Engineer: The target is a bacteriocin of the lactococcin 972 family, from Microbacteriaceae. The site of interest consists mostly of strands and loops.

Target sequence: MNKFIKVTGAIALSMGLTFGAGQAAQAITAYPAGGTWQYGINQPSSTYYVYSNYHHPSALHRSTACNISSCSRSADRGAGIWSYASIVASGAFFGTNNTAYYYKY

Starting binder: QDDDDDDIEAALESALKANEKNGNGFFTLEEAASLLARPLKGNKKARRIIRSLKEGAKKAKKRGEVSLMTEDQFKELLESL

The predicted pose of the binder on its target:
């Protein structure tokens, strides 16, 4: 069967937060609906977490991270304040159910 | 020449190398589909899975969401081939 080389460097970069200041190597950044959305999966120790962080300069907003069975939704955040959401990632098979969401009101 | 196991190892190695360079321990479904496409283009089961991943990514994008796969899930996917 296959040999595995763990790629855990990105997880160490996100200890305590989804990512550090600016663009961390473990985060994907997008700019939907006029805001900034940073999301991904990190592994601060032995457990993977889905995270979804969203910022909007002018609108109320939120973000959500889901695994196969449940979701962790941020509180609503006003303009200029980051919303943060994370949840333990599922290790389930194909069609994975680890999902990041943003929402601008 | 090489059997399916060699192609699978190449796909895994490419994926891990990509994650090492980007510092990510995960893949979007779109990334996973891209990483599988070339090394496994001759594998019928892989082609079906790639299509499914692309369709899932497309549906998710319409809803403002992104589905993600851990490195372990990607390895599990490869082991199923």

Analyst: Every structure and outcome here is computed, with no laboratory measurement behind it. Each mutant changes the baseline, meaning the best binder so far.

Engineer: Might the mutant with Asn22 to Leu in a loop and Leu68 to Ala in the strand be expected to bind more poorly?

Analyst: Yes, poorer binding is expected. Neither it nor the starting binder has a reliable pose on the target, so contacts cannot say why.

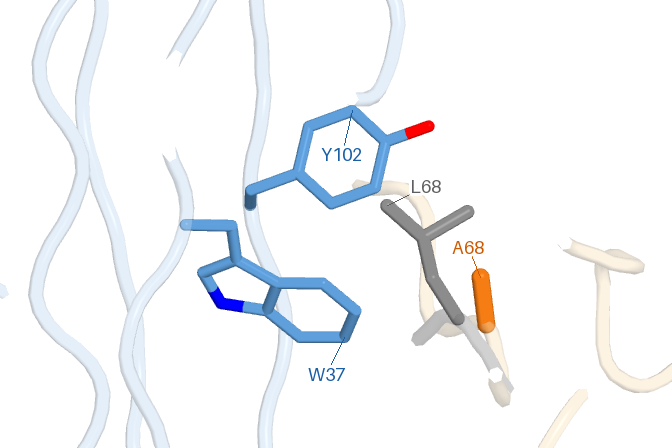
Leu68 to Ala near target Trp37 and Tyr102, with the old side chain gray, the new one orange and target residues blue. Dashes in these pictures mark polar contacts in a single prediction; the description keeps to bonds found in a majority of the models.

Engineer: How would you characterise the impact of Leu68 to Tyr, with Glu79 to Trp in helix 4?

Analyst: The predicted bound state is destabilised. Both add aromatic bulk, yet the binder's placement stays uncertain.

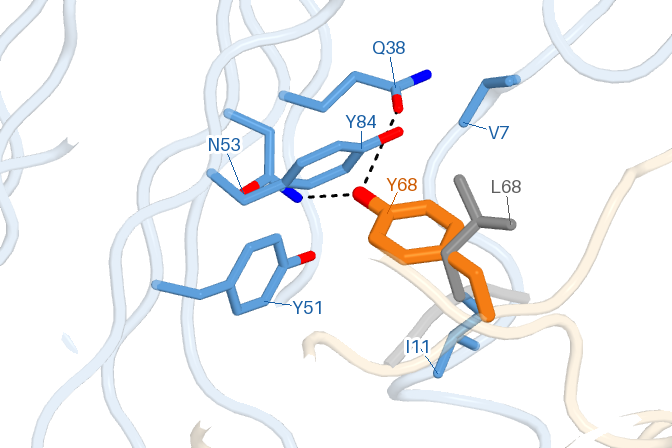
Leu68 to Tyr near target Gln38, Tyr51 and Tyr84.

Engineer: So if I introduce Phe26 to Tyr in a loop and Asp72 to Lys in helix 4, does binding go down?

Analyst: Yes, it is predicted to drop. Without a dependable pose, I cannot separate the added hydroxyl from the charge reversal.

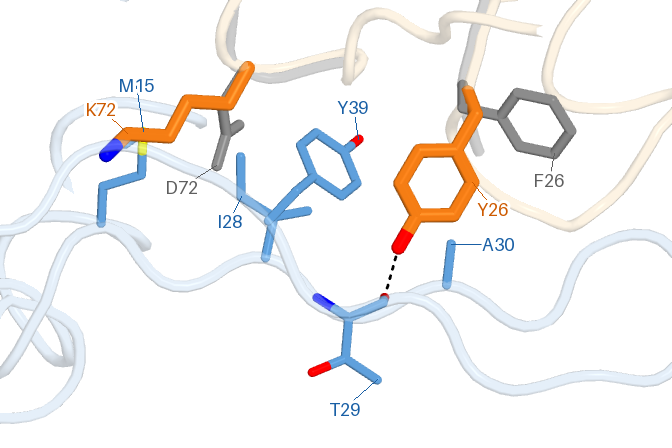
Phe26 to Tyr and Asp72 to Lys, with target Met15, Ile28 and Tyr39.

Engineer: Might Ile8 to Asn and Glu20 to Leu in helix 1, plus Leu68 to Asn, weaken binding?

Analyst: Yes, weaker binding is expected. Two hydrophobic side chains turn polar and an acid turns hydrophobic, with no clear interface to interpret.

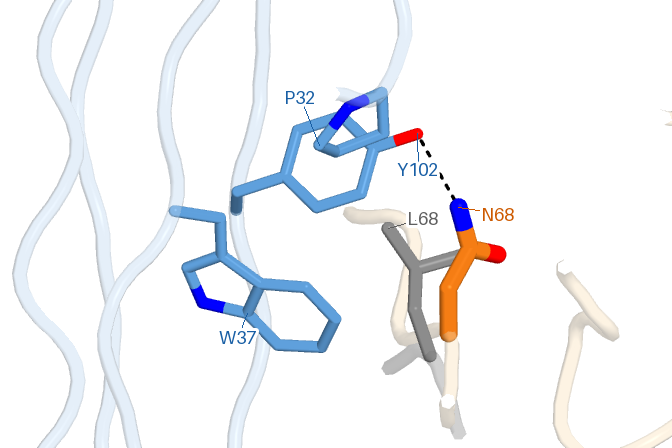
Leu68 to Asn near target Pro32, Trp37 and Tyr102.

Engineer: What do Glu65 to Asp in the strand and Glu71 to Asp in helix 4 do to the bound state?

Analyst: They destabilise it in the model. Both keep their charge but shorten, so reach or backbone preference may matter, though no reliable contacts show it.

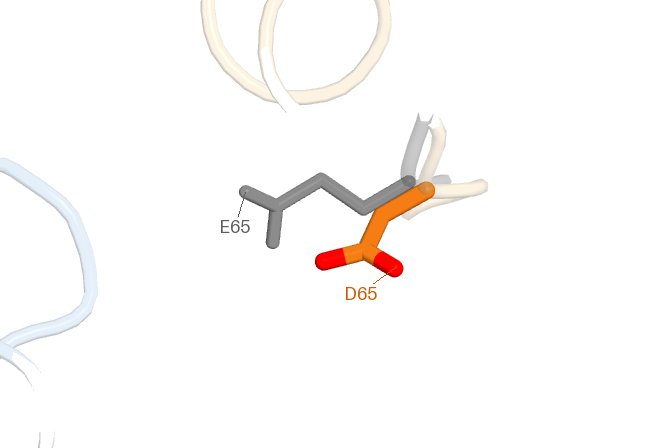
Glu65 to Asp, with no target residue near enough to draw.

Engineer: If I introduce Asn19 to Phe in helix 1 and Val66 to Tyr in the strand, does binding fall?

Analyst: Yes, predicted binding falls. The extra rings leave the pose unresolved.

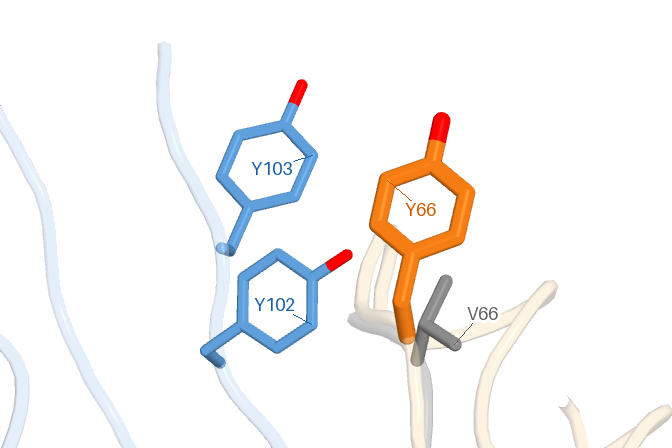
Val66 to Tyr near target Tyr102 and Tyr103.

Engineer: Might Gln73 to Glu alone, in helix 4, bind more poorly?

Analyst: Yes, that is the prediction. Glutamate is similar in size but charged, and lacks the amide's hydrogen-bond donor. Either difference could matter, but the pose is too uncertain to tell.

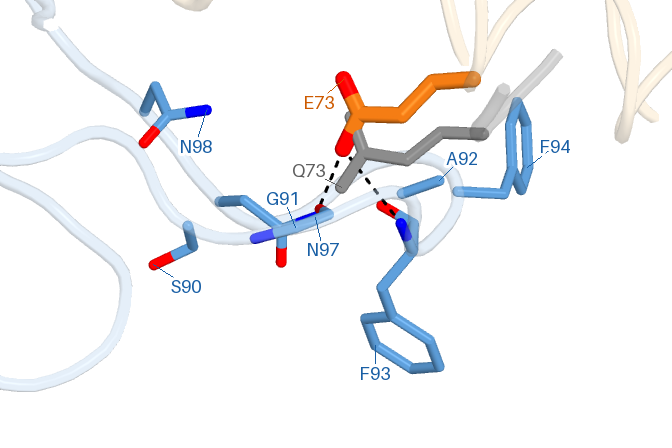
Gln73 to Glu near target Ser90, Ala92 and Phe94.

Engineer: How would you characterise Ile49 to Val in helix 3, with Glu65 to Ile and Leu68 to Thr?

Analyst: The computed complex is less stable. Isoleucine and threonine generally suit strands, but no definite binding mode emerges.

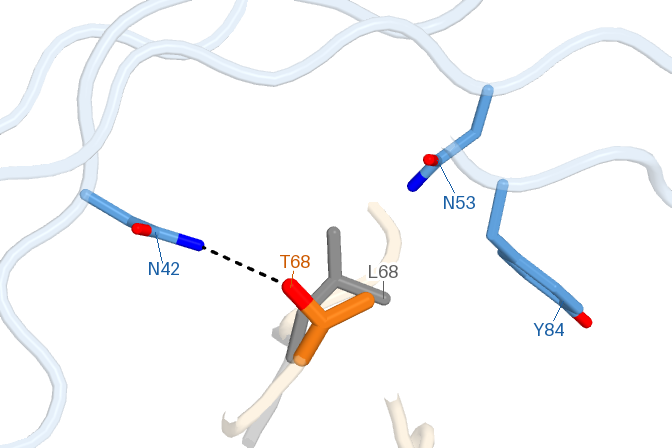
Leu68 to Thr near target Asn42, Asn53 and Tyr84.

Engineer: So if I pair Leu16 to Met in helix 1 with Glu65 to Asp, does binding go down?

Analyst: Yes, it is expected to drop. Both replacements are conservative, and there are no trustworthy contacts to explain the loss.

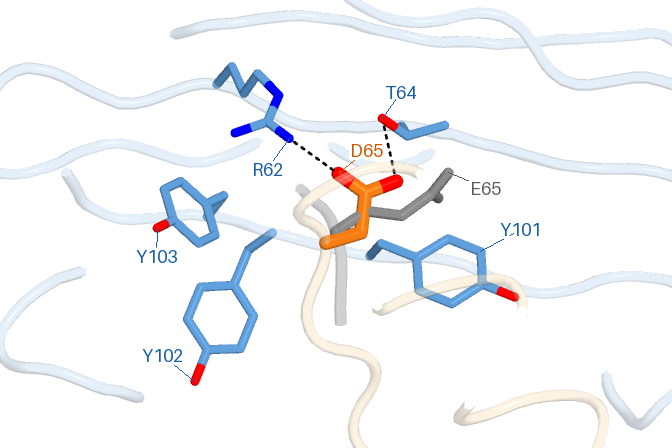
Glu65 to Asp near target Arg62, Tyr101 and Tyr103.

Engineer: Might Val66 to Glu and Ser67 to Tyr in the strand, with Leu77 to Trp in helix 4, bind more poorly?

Analyst: Yes, poorer binding is predicted, again without a settled pose to explain it. The starting design is still the baseline.

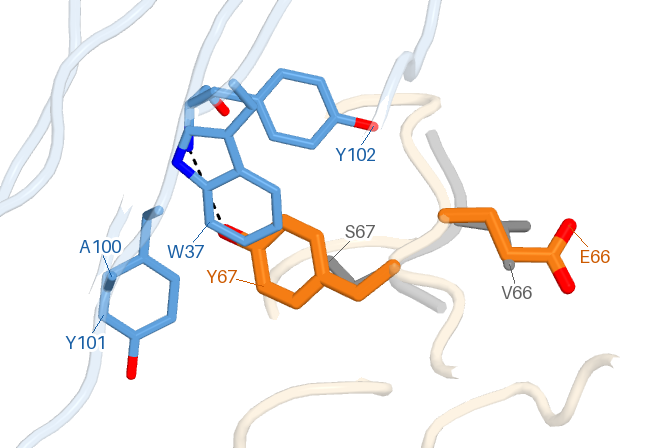
Val66 to Glu and Ser67 to Tyr near target Trp37, Ala100 and Tyr101.

Engineer: What is the impact of Glu31 to Gln in helix 2 together with Glu71 to Gln?

Analyst: The predicted bound state is stabilised, and both enter the baseline. A credible pose appears, with Gln31 grazing target Ile28 and Gln71 resting against target Met15. Neutral amides may suit those hydrophobic neighbours better than acids, though neither replacement can take sole credit.

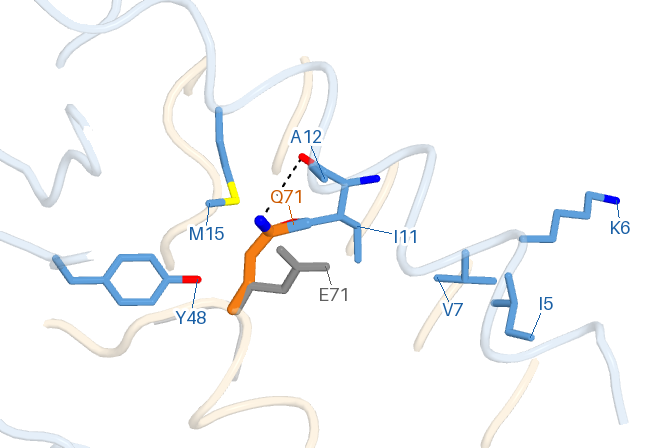
Glu71 to Gln near target Ile11, Met15 and Tyr48.

Engineer: If I introduce Asn22 to Tyr and Gly64 to Tyr in loops, plus Gln71 to Val, does binding go down?

Analyst: Yes, predicted binding drops sharply, so the baseline stays. Asn22 lies lightly against target Gln26, Gly64 skims target Trp37 and Ala100 through Tyr102, and Gln71 meets target Met15. The mutant has no reliable pose. Perhaps a ring cannot fit where glycine sits, but any of the three could be responsible.

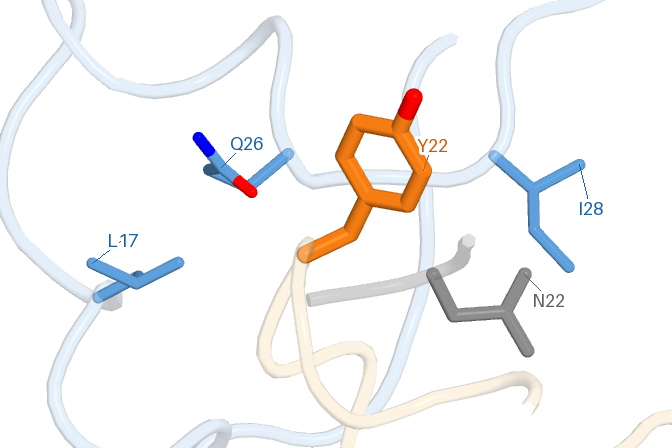
Asn22 to Tyr near target Leu17, Gln26 and Ile28.

Engineer: Might Leu40 to Ala in a loop, Ser67 to Val and Gln71 to Ala weaken binding?

Analyst: No, predicted binding is similar, and they are not kept. Position 40 has no lasting target contact either way. Val67 settles against target Thr99, which serine only brushes, while Ala71 trades target Met15 for a faint touch on target Tyr48. The pose shifts, separating binder Glu9 and Glu79 from target Lys3 and Phe4. Gains and losses may cancel.

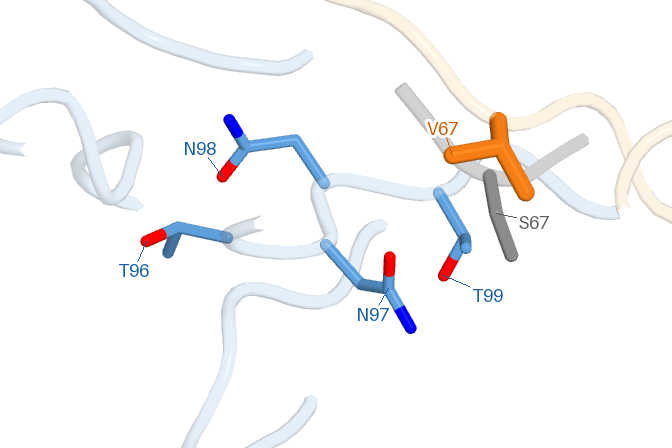
Ser67 to Val near target Thr96, Asn98 and Thr99.

Engineer: How would you characterise Met69 to Asn, in the loop after the strand?

Analyst: The modelled bound state is greatly stabilised, and Asn69 joins the baseline. Methionine only grazes target Ile41 and Gly95, whereas asparagine lies against target Phe94 and hydrogen-bonds to the backbone of target Gly95. The pose shifts, bringing binder Leu29, Ala32 and Leu53 onto that same ring, although Gln73 loses its hydrogen bond to the backbone of target Ala92. The short amide plausibly holds the target loop where hydrophobic side chains can surround its phenylalanine.

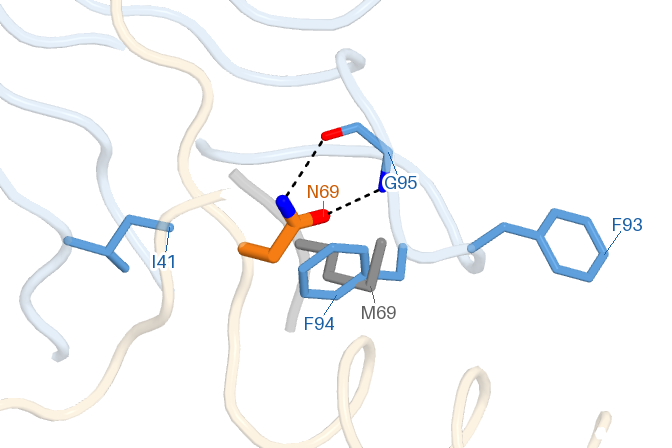
Met69 to Asn near target Ile41, Phe94 and Gly95.

Engineer: So if I introduce Gly23 to Pro in a loop, with Leu53 to Met and Lys54 to Arg in helix 3, does binding go down?

Analyst: No, it is predicted to go up, and all three are kept. Gly23's backbone hydrogen bond with target Gln26 gives way to a light touch from proline, but binder Asn24 gains a bond to that backbone. Met53 maintains leucine's contact with target Phe94, and position 54 has no steady target partner before or after. Proline may usefully stiffen the loop, though its effect is not isolated.

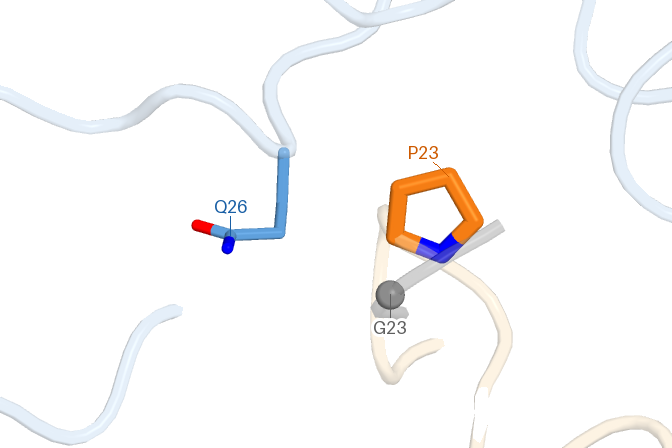
Gly23 to Pro beside target Gln26.

Engineer: Might Asn19 to Ala in helix 1 and Gly56 to Ala in helix 3 bind more poorly?

Analyst: No, better binding is expected, and both carry forward. Neither position consistently touches the target, before or after. Elsewhere, binder Asn24, Phe26 and Val66 gain packing against target Ile28, Ala27 and Ala100, respectively. Alanine favours helices, so a firmer scaffold is a reasonable inference.

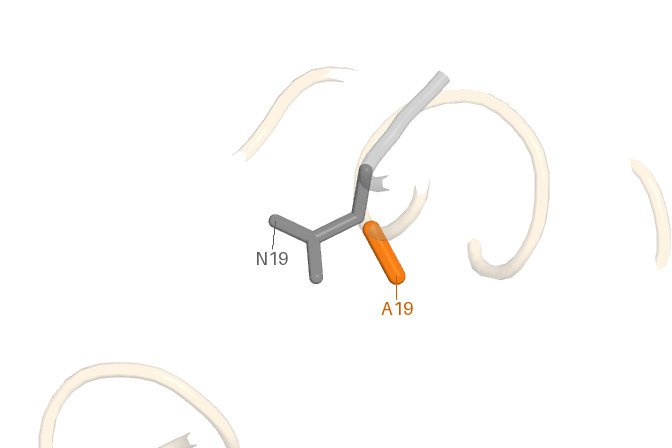
Asn19 to Ala, with no target residue near enough to draw.

Engineer: What do Phe26 to Met and Leu68 to Lys do to the bound state?

Analyst: They severely destabilise the predicted complex and are dropped. In the baseline, Phe26 covers target Ala27, Ile28, Gly40 and Ile41. Leu68 sits against target Tyr39, Gly40 and Ile41, and its backbone hydrogen-bonds with that of target Asn98. The mutant cannot be placed reliably, perhaps because it removes a ring and brings charge to a largely nonpolar patch.

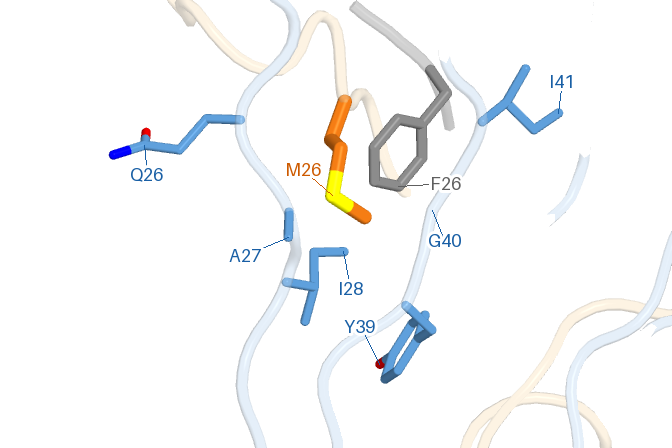
Phe26 to Met near target Ala27, Ile28, Gly40 and Ile41.

Engineer: If I introduce Glu65 to Phe and Leu68 to Phe, does binding go down?

Analyst: Yes, predicted binding drops steeply, and the baseline stands. Glu65 lies against target Thr99 and Tyr101 and hydrogen-bonds to the latter, while the mutant has no dependable pose. Phenylalanine lacks that polar group at 65 and may fit leucine's space poorly at 68. Either could explain the loss.

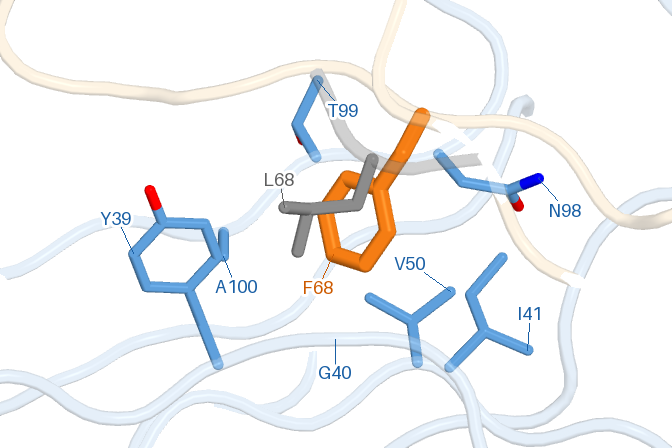
Leu68 to Phe near target Tyr39, Ile41 and Asn98.

Engineer: Which design comes out best overall?

Analyst: The one carrying Asn19 to Ala, Gly23 to Pro, Glu31 to Gln, Leu53 to Met, Lys54 to Arg, Gly56 to Ala, Met69 to Asn and Glu71 to Gln. Its interface is confidently modelled, and its predicted binding is far better than the starting design's.

Its sequence: QDDDDDDIEAALESALKAAEKNPNGFFTLEQAASLLARPLKGNKKARRIIRSMREAAKKAKKRGEVSLNTQDQFKELLESL

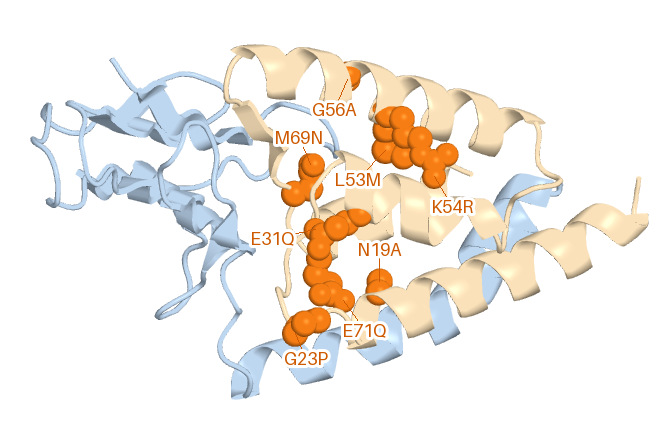
The whole complex, with the target pale blue, the binder pale orange and side chains that differ from the start as orange spheres.

Engineer: So what does this target want from a binder?

Analyst: The predictions favour a mostly hydrophobic pocket around target Phe94, built from binder Leu29, Ala32, Met53, Phe74 and Leu77. Amides hold the surrounding loop's backbone, with Asn69 bonding to target Gly95, and Gln73, in this design, to target Ser90 and Ala92. Single replacements support both choices, asparagine over methionine and glutamine over glutamate.

They also favour strand pairing, with the backbones of binder Gly64, Val66 and Leu68 bonded to target Tyr102, Ala100 and Asn98. Aliphatic side chains at 66 and 68 and aromatic Phe26 cover the target's Trp37, Tyr39 and Ile41 surface, while polar Glu65 engages target Tyr101. Binder Pro23 and Asn24 both end up bonded to the backbone of target Gln26, and alanines in the helices may steady the scaffold.

The predictions argue against an acid at 73 and for caution in replacing Phe26, Gly64, Glu65, Val66 or Leu68. Every mutant altering one of those five fares worse, though always alongside other replacements, so their individual costs remain uncertain.